Mutations in a minibinder against a bacterial ABC-type transport auxiliary lipoprotein

Target sequence: MKPLWKYAVALLTIASILHLTGCASPSQPTRFYRLNAAVDLPATAETAQVRLPEVGLGPVHLSSYLDRPQIVNRTGYYRLQLNEFDQWAGTLQENIIQVLVDYLSASLGENRVVAYPWHGSLKPDYDITIYFSRFDAVDGLQVILQARWMLLDRAKGKVLDTRQVTISEPIEGAESEAIVAAGSRALEKLSRQLEALLRKQL

Starting binder sequence: DDDDEAALEVILALLKRAGASEGVIEASESMYRNHGPEIFLSWIRAVRDSGEDDEDARVFASLDLDEVIRELERARQ

Structure prediction before any mutation:
Amino acid sequence: MKPLWKYAVALLTIASILHLTGCASPSQPTRFYRLNAAVDLPATAETAQVRLPEVGLGPVHLSSYLDRPQIVNRTGYYRLQLNEFDQWAGTLQENIIQVLVDYLSASLGENRVVAYPWHGSLKPDYDITIYFSRFDAVDGLQVILQARWMLLDRAKGKVLDTRQVTISEPIEGAESEAIVAAGSRALEKLSRQLEALLRKQL
Amino acid sequence: DDDDEAALEVILALLKRAGASEGVIEASESMYRNHGPEIFLSWIRAVRDSGEDDEDARVFASLDLDEVIRELERARQ
């Protein structure tokens, strides 16, 4: 009768070891992403040809579903999917502002565009306010950017122009980096439209 | 100012009755708070006059502007 006890203990020991291997899952590291505009803007900012007044950029507002650290993916009309392991470095709002400021400063001249918030008496005479209603990947195929901007003459207390913009950029790849690249191209297109607006209206 | 807050609450309710989405409500509140009632009203007019056929333009086209103006004037008294 001694052998049966030894085999029972051995079976329990083996079963315990087999269960331990199923519990150890490696944690995936979180990846952080920044939006970037295309960097091949001409070094010859055209400040010498056109002298624009100082323009404020902001505030920039996001729809509440975008105000989060995770990159948002839309899967079907009613469903959003968040990836806990693919997040914005900083906030999406800060990323958007930085891309727009960098592009507009490079294209229109340094010190022509000042980001919100403004300090003290340094309020620009003109500003752009932007509301983003969409900025998400759709079914892994494209990024859709939908926003409305307003160009304001602060001295006159008057909106000079406003427009809703919808921009779509294809996602070229399966990783979140491809989503961020598509979002960056969408923001670059928005930046070009804002540049054209400012050159036309001011 | 408490009068400015009361006027904003009424205006947001008018927008909600006009069918404004949560996003339009948030944008409208932000416009009012950052720029004040005169610029906010100028924005509504600019969207209505834009000729765009989008959800925002349709919402602002359905607003009773005279009611909005009356609420803003009441808040200033």

The target was a bacterial protein containing an ABC-type transport auxiliary lipoprotein component domain. The site lay mostly on its β-strands, where the aromatic and aliphatic side chains of Y131, M150, L152 and V159 were accompanied by polar and charged ones, including H61, T129 and R148.

The binder, a helical protein of 77 residues, met this surface mainly through its second and third helices. Helix 2 presented A27, S30, M31 and H35, and helix 3 presented I39, S42, W43, A46 and V47. Further along, E52 and D54 in a loop and D56 in helix 4 formed salt bridges with target R148. All structures and binding outcomes here were computed, and nothing was measured. Each trial was made on, and compared with, the best design up to that point, called the parent.

Trial 1 made A46H in helix 3, and the variant was less likely to bind, by the model. The alanine had rested against target V159. Histidine kept that contact and reached target D161 and T162 as well, but binder E52 lost its contact with target R163. The larger ring may have fitted poorly against this strand and disturbed the nearby binder loop.

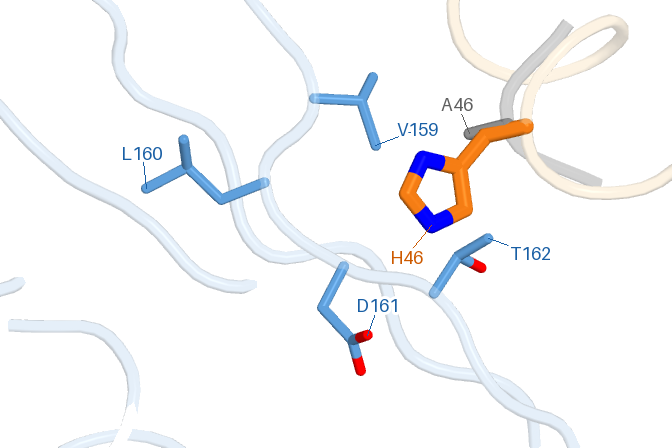
A46H beside target V159, L160, D161 and T162, with the old side chain in gray, the new one in orange and target residues in blue. Only one of the repeated predictions is pictured each time, with dashes for its possible hydrogen bonds; the text counts only contacts that most of the models share.

Trial 2 made D56F in helix 4, which the model rated much more likely to bind. The aspartate's salt bridge with target R148 gave way to a phenyl ring lying against both R148 and Y131. Elsewhere, binder N34 gained a hydrogen bond to target Y116, and binder E38 and S42 met target G157 and K158, respectively. With E52 and D54 already pairing with the arginine, another acid was probably worth less than a ring covering nonpolar surface. D56F was carried forward.

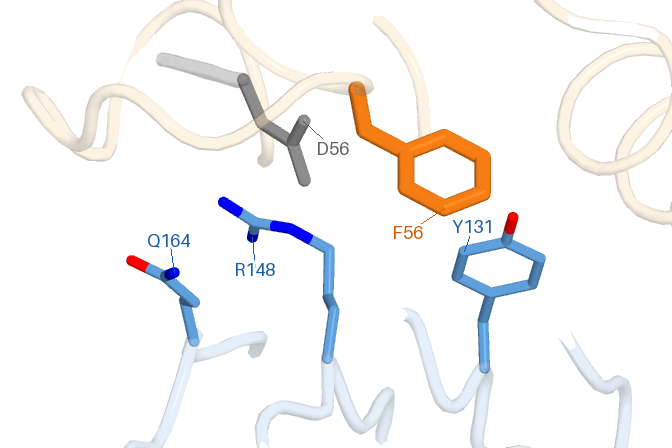
D56F with target Y131, R148 and Q164.

Trial 3 made A27D in helix 2, leaving the design much less likely to bind, by the model. Alanine had touched target H61 and Y131, whereas aspartate touched only Y131. Binder E52 also stayed against target R148 without its salt bridge. A likely cost was the partial burial of a carboxylate with no partner to replace the water around it.

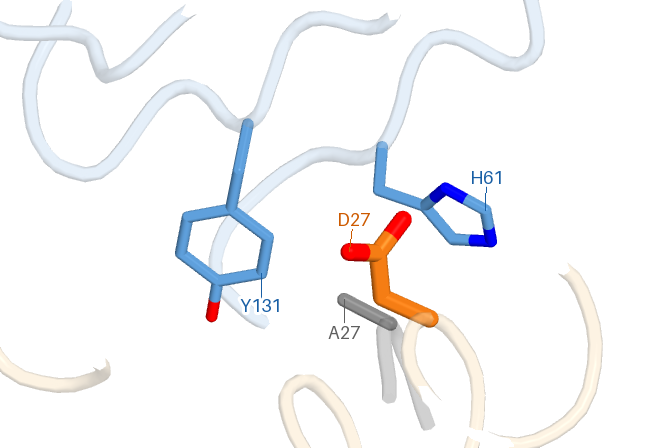
A27D with target H61 and Y131.

Trial 4 combined A46G and E52P, and the result was predicted to be much less likely to bind. In the parent, A46 lay on target V159, while E52 paired with target R148, leaned on R163 and Q164, and hydrogen-bonded to the Q164 backbone. The variant could not be placed reliably, so its contacts were unknown. Glycine can destabilize a helix, and proline removes the charge while constraining the loop, so either mutation could have been responsible.

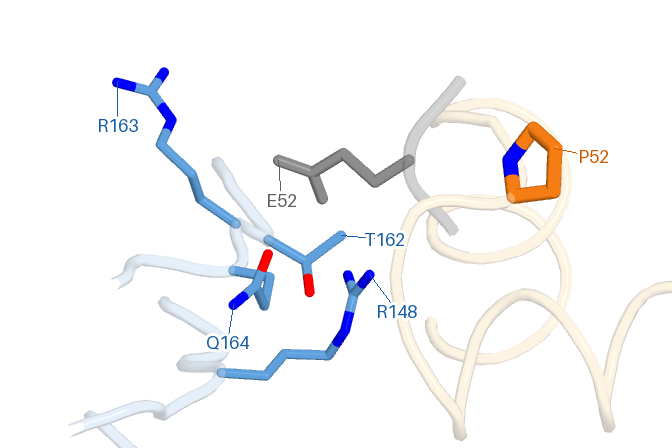
E52P with target R148, T162, R163 and Q164.

Trial 5 made H35Y in helix 2. By the model, this design was more likely to bind. In the parent, histidine had touched target D127 and L152 and hydrogen-bonded to R154. Tyrosine stayed in contact with these residues, extended to target P59 and W118, and made its hydrogen bond to D127 instead. Its longer reach and hydroxyl apparently outweighed the loss of contact between binder I39 and target L152. H35Y joined D56F in the parent.

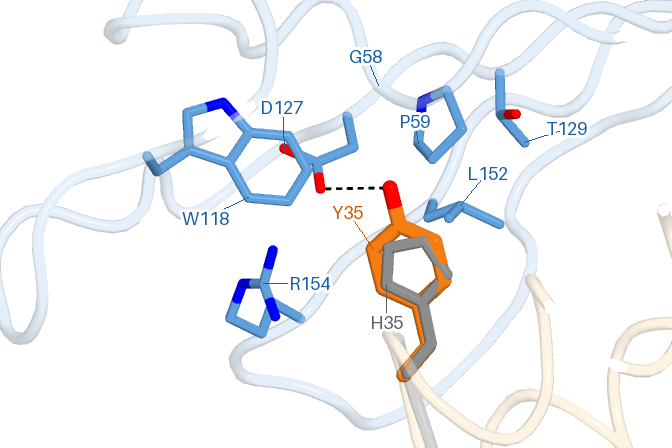
H35Y with target P59, W118, D127, L152 and R154.

Trial 6 made Y35F, a variant the model found less likely to bind. Without the hydroxyl, the hydrogen bond to target D127 was impossible. The binder also docked differently, with the ring leaving the patch around target P59 and W118 for Y131, R148, W149 and M150. This suggested that the hydroxyl helped to hold the parent's arrangement in place.

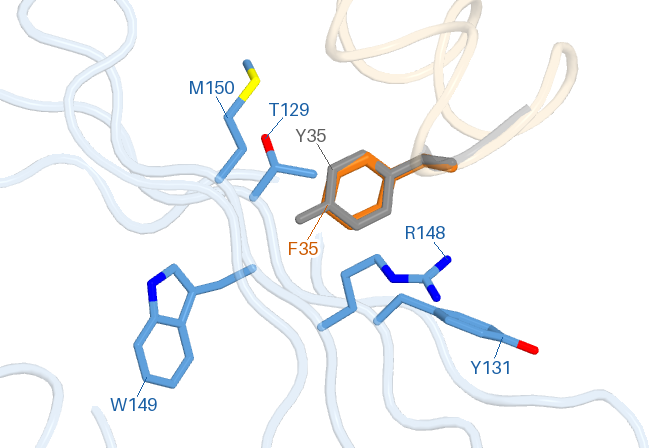
Y35F with target Y131, R148, W149 and M150, the parent binder overlaid on the variant's pose.

Trial 7 made F56R, and the design became much less likely to bind, by the model. Phenylalanine had covered target Y131 and R148, and no dependable arrangement emerged for the arginine variant. A positive charge beside target R148 would be expected to repel it, consistent with both aspartate and phenylalanine having allowed a defined complex.

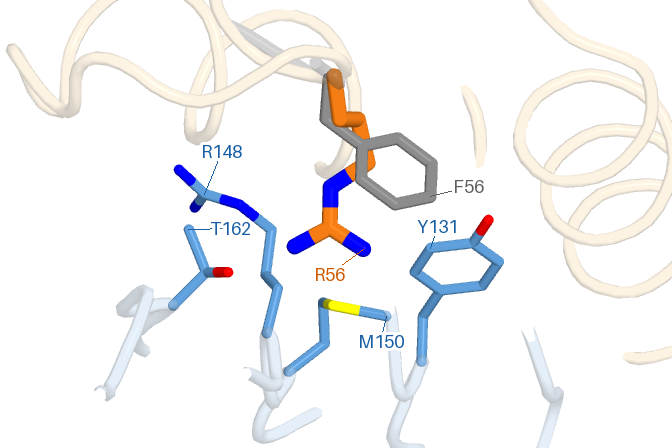
F56R with target Y131, R148, M150 and T162, the variant overlaid on the parent's pose.

Trial 8 paired V24Q in helix 2 with S42F in helix 3, and the model judged the variant less likely to bind. V24 had only grazed target Y131, while S42 had touched target K158 and hydrogen-bonded to the V159 backbone. The binder adopted another pose, in which Q24 had no consistent partner and F42 lay against target T129, Y131, R148, W149 and M150. Replacing a small hydrogen-bonding residue with a bulky ring could have caused the move, but neither mutation was tested alone.

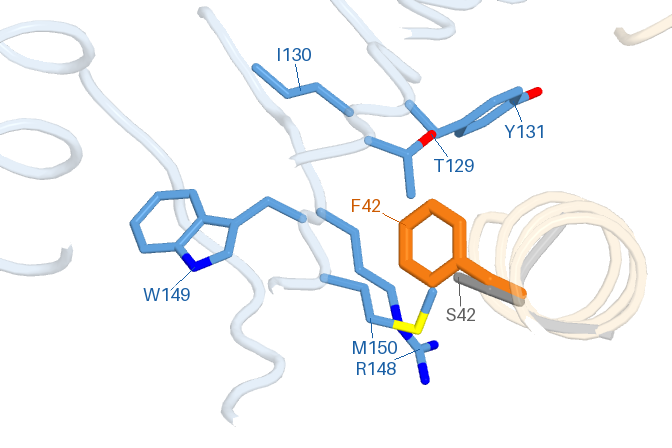
S42F with target T129, Y131, R148, W149 and M150, the parent binder overlaid on the variant's pose.

Trial 9 put E38Y and I39Y into helix 3. Together they made the design much less likely to bind, by the model. Both original residues had rested on target G157. Y38 hardly reached it, while Y39 spread over target L152, G157 and K158. Meanwhile, binder Y35 lost contact with target R154, and binder A46 with target V159. The added bulk may have shifted the helices away from their earlier fit.

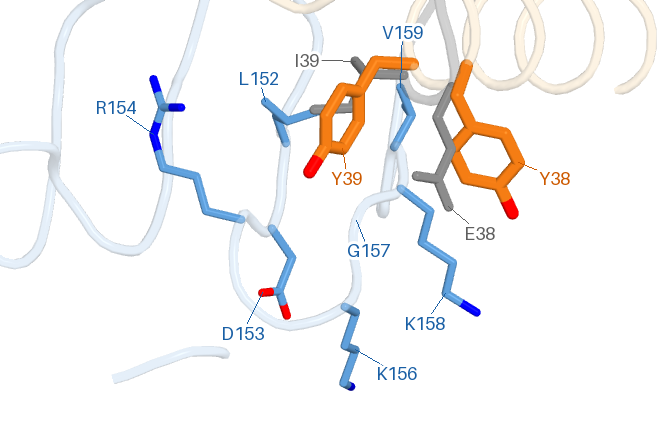
E38Y and I39Y with target L152, R154, G157, K158 and V159.

Trial 10 made Y35E, which was predicted to be much less likely to bind. Glutamate kept the contact with target L152 and formed a salt bridge with R154, but it put a negative charge close to target D127 and gave up the ring's contacts with P59 and W118. Binder N34 also lost its hydrogen bond to target Y116, and binder E38 left target G157. The salt bridge apparently could not offset the repulsion and lost packing.

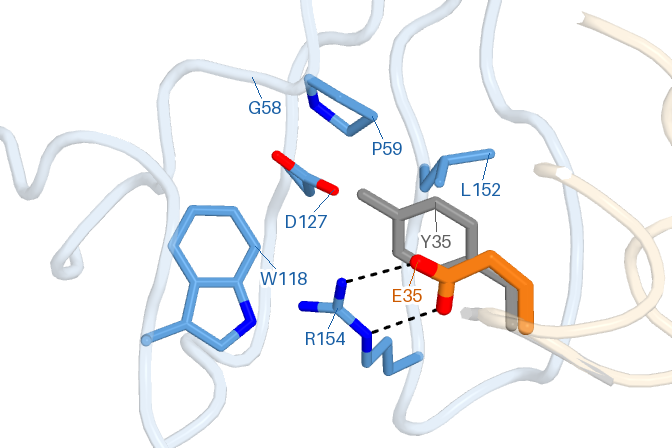
Y35E with target P59, W118, D127, L152 and R154.

Trial 11 made I39K, and by the model the variant was much less likely to bind. Isoleucine had touched target G157, and lysine reached L152 and R154 too. However, binder Y35 came away from target P59 and W118, and binder M31 from target L152. A positive charge near R154 was probably unfavorable. As in the I39Y variant, a longer side chain here gained contacts while Y35 lost some of its own.

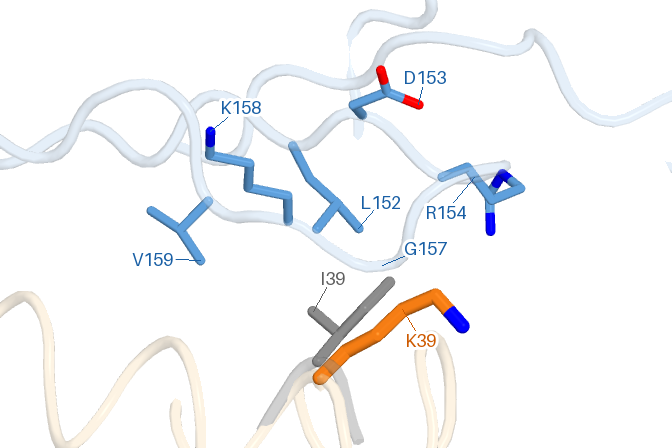
I39K with target L152, R154 and G157.

Trial 12 made V47S in helix 3, leaving the design about as likely to bind as the parent, by the model. Valine had lain against target R148, whereas serine only brushed R148 and T162. Binder S50 gained a backbone hydrogen bond with target R163, binder E52 went from a salt bridge to simple contact with R148, and binder E38 left target G157. These changes may have roughly cancelled. The parent kept its valine.

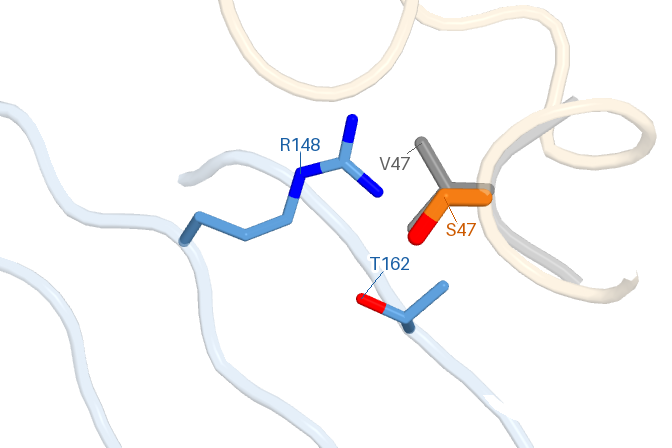
V47S with target R148 and T162.

Trial 13 combined S30K in helix 2 with E38L in helix 3, and the model rated the result much less likely to bind. S30 had hydrogen-bonded to target H61, and lysine merely lay against that ring. L38 did not maintain the glutamate's contact with target G157, although binder I39 regained target L152. The lost hydrogen bond was a plausible cause, but this trial alone could not separate the mutations.

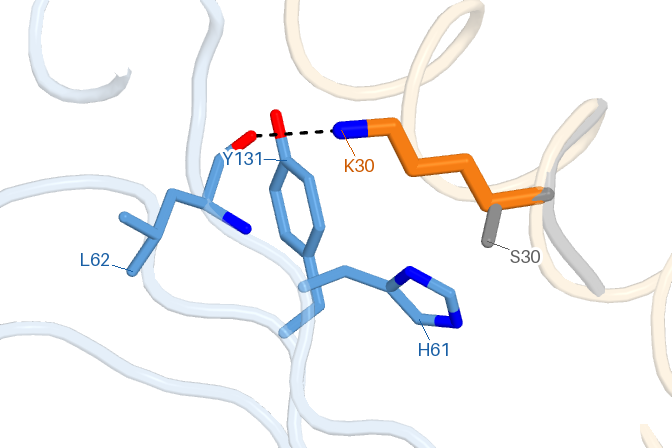
S30K with target H61, L62 and Y131, the parent binder overlaid on the variant's pose.

Trial 14 made E38L alone. The variant was about as likely to bind as the parent, by the model, and was not kept. Leucine only skimmed target G157, where glutamate had rested, so that contact seemed to matter little. This pointed to S30K as the main source of the loss in trial 13.

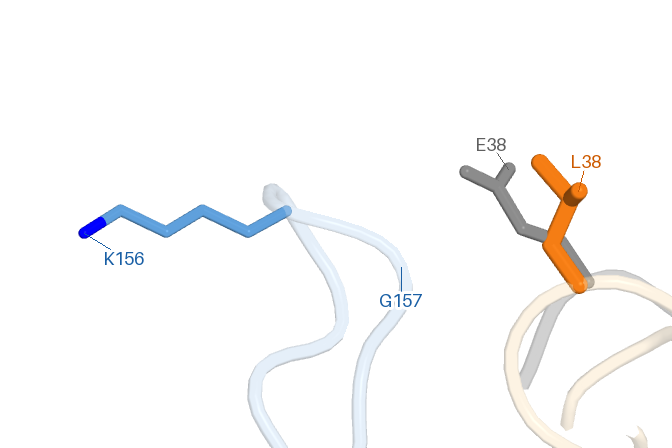
E38L with target K156 and G157.

Trial 15 put A27F and N34E into helix 2, and the design was more likely to bind, by the model. F27 kept alanine's contacts with target H61 and Y131 and added I130 and M150. N34 had hydrogen-bonded to target Y116. E34 instead lay against target P59, Y116 and W118, hydrogen-bonded to W118 and formed a salt bridge with R154. Binder V24, Y35 and I39 gained contacts with target Y131, T129 and L152, respectively, while binder M31 lost target L152 and binder Y35 lost target W118. Both the added nonpolar coverage and the new charge pair could have helped, and their shares were unknown. Both mutations were carried forward.

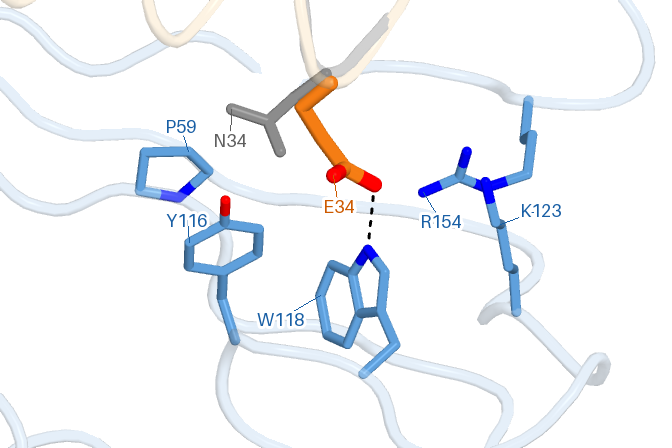
N34E with target P59, Y116, W118, K123 and R154.

Trial 16 put S42L and V47T into helix 3, giving a variant predicted to be less likely to bind. Leucine lost serine's hydrogen bond to the target V159 backbone and made only glancing contact with G157 and V159, while threonine stayed on target R148 as valine had. Binder W43 and A46 both came off V159, target M150 met binder M31 and Y35 in place of F27, and binder E34 moved close to the like-charged target D127. Since V47S had been tolerated, S42L was the likelier cause, though it was not isolated.

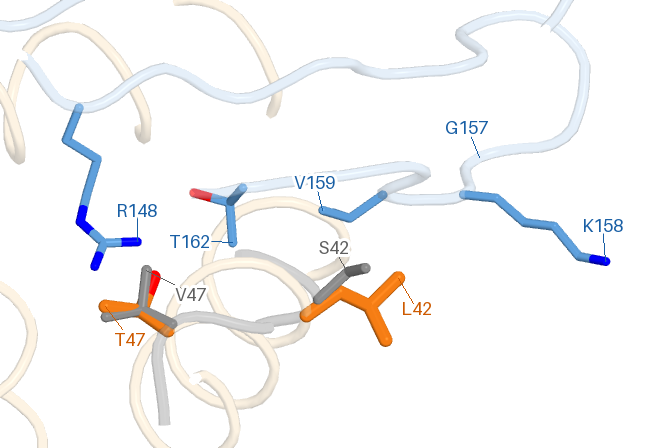
S42L and V47T with target R148, G157, K158, V159 and T162.

The best design overall was that of trial 15, carrying A27F, N34E, H35Y and D56F. By the model, it was much more likely to bind than the starting design, and its interface was predicted with confidence.

Final binder sequence: DDDDEAALEVILALLKRAGASEGVIEFSESMYREYGPEIFLSWIRAVRDSGEDDEFARVFASLDLDEVIRELERARQ

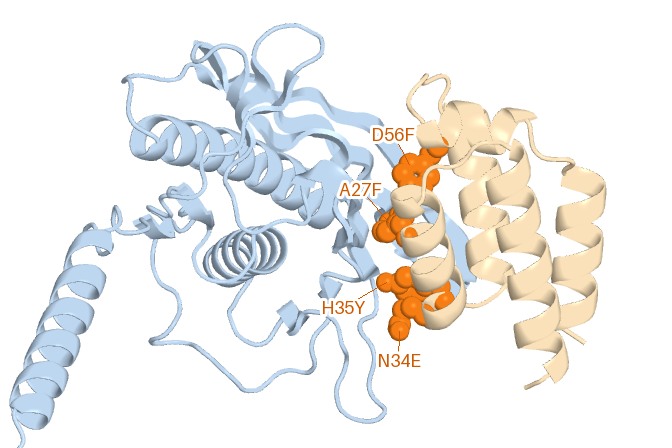
The whole final complex, with the target in pale blue, the binder in pale orange and the side chains that differ from the start as orange spheres.

The predictions favored aromatic rings spread across this site, supported by well-placed polar groups. Binder position 56 did best with phenylalanine against target Y131 and R148, and position 35 with tyrosine, which offered both a ring and a hydroxyl for target D127. Phenylalanine at 27, by target Y131 and M150, and glutamate at 34, by target W118 and R154, were favored as a pair. Small residues appeared to suit the close approaches: serine at 30 for target H61, serine at 42 for the target V159 backbone, and alanine at 46 against V159, although the evidence for the serines came from paired mutations. Binder M31, I39 and W43 supplied nonpolar contact, and the acidic E52 and D54 paired with target R148, but M31, W43 and D54 were never varied. Positions 38 and 47 tolerated leucine and serine, respectively.

The predictions disfavored an acid at binder position 27 or 35, a positive charge at 39 or 56, histidine at 46, and glycine at 46 combined with proline at 52. Larger side chains at 30, 39 and 42 also looked best avoided. Touching more of the target at one position often brought no predicted benefit when contacts elsewhere were lost in exchange.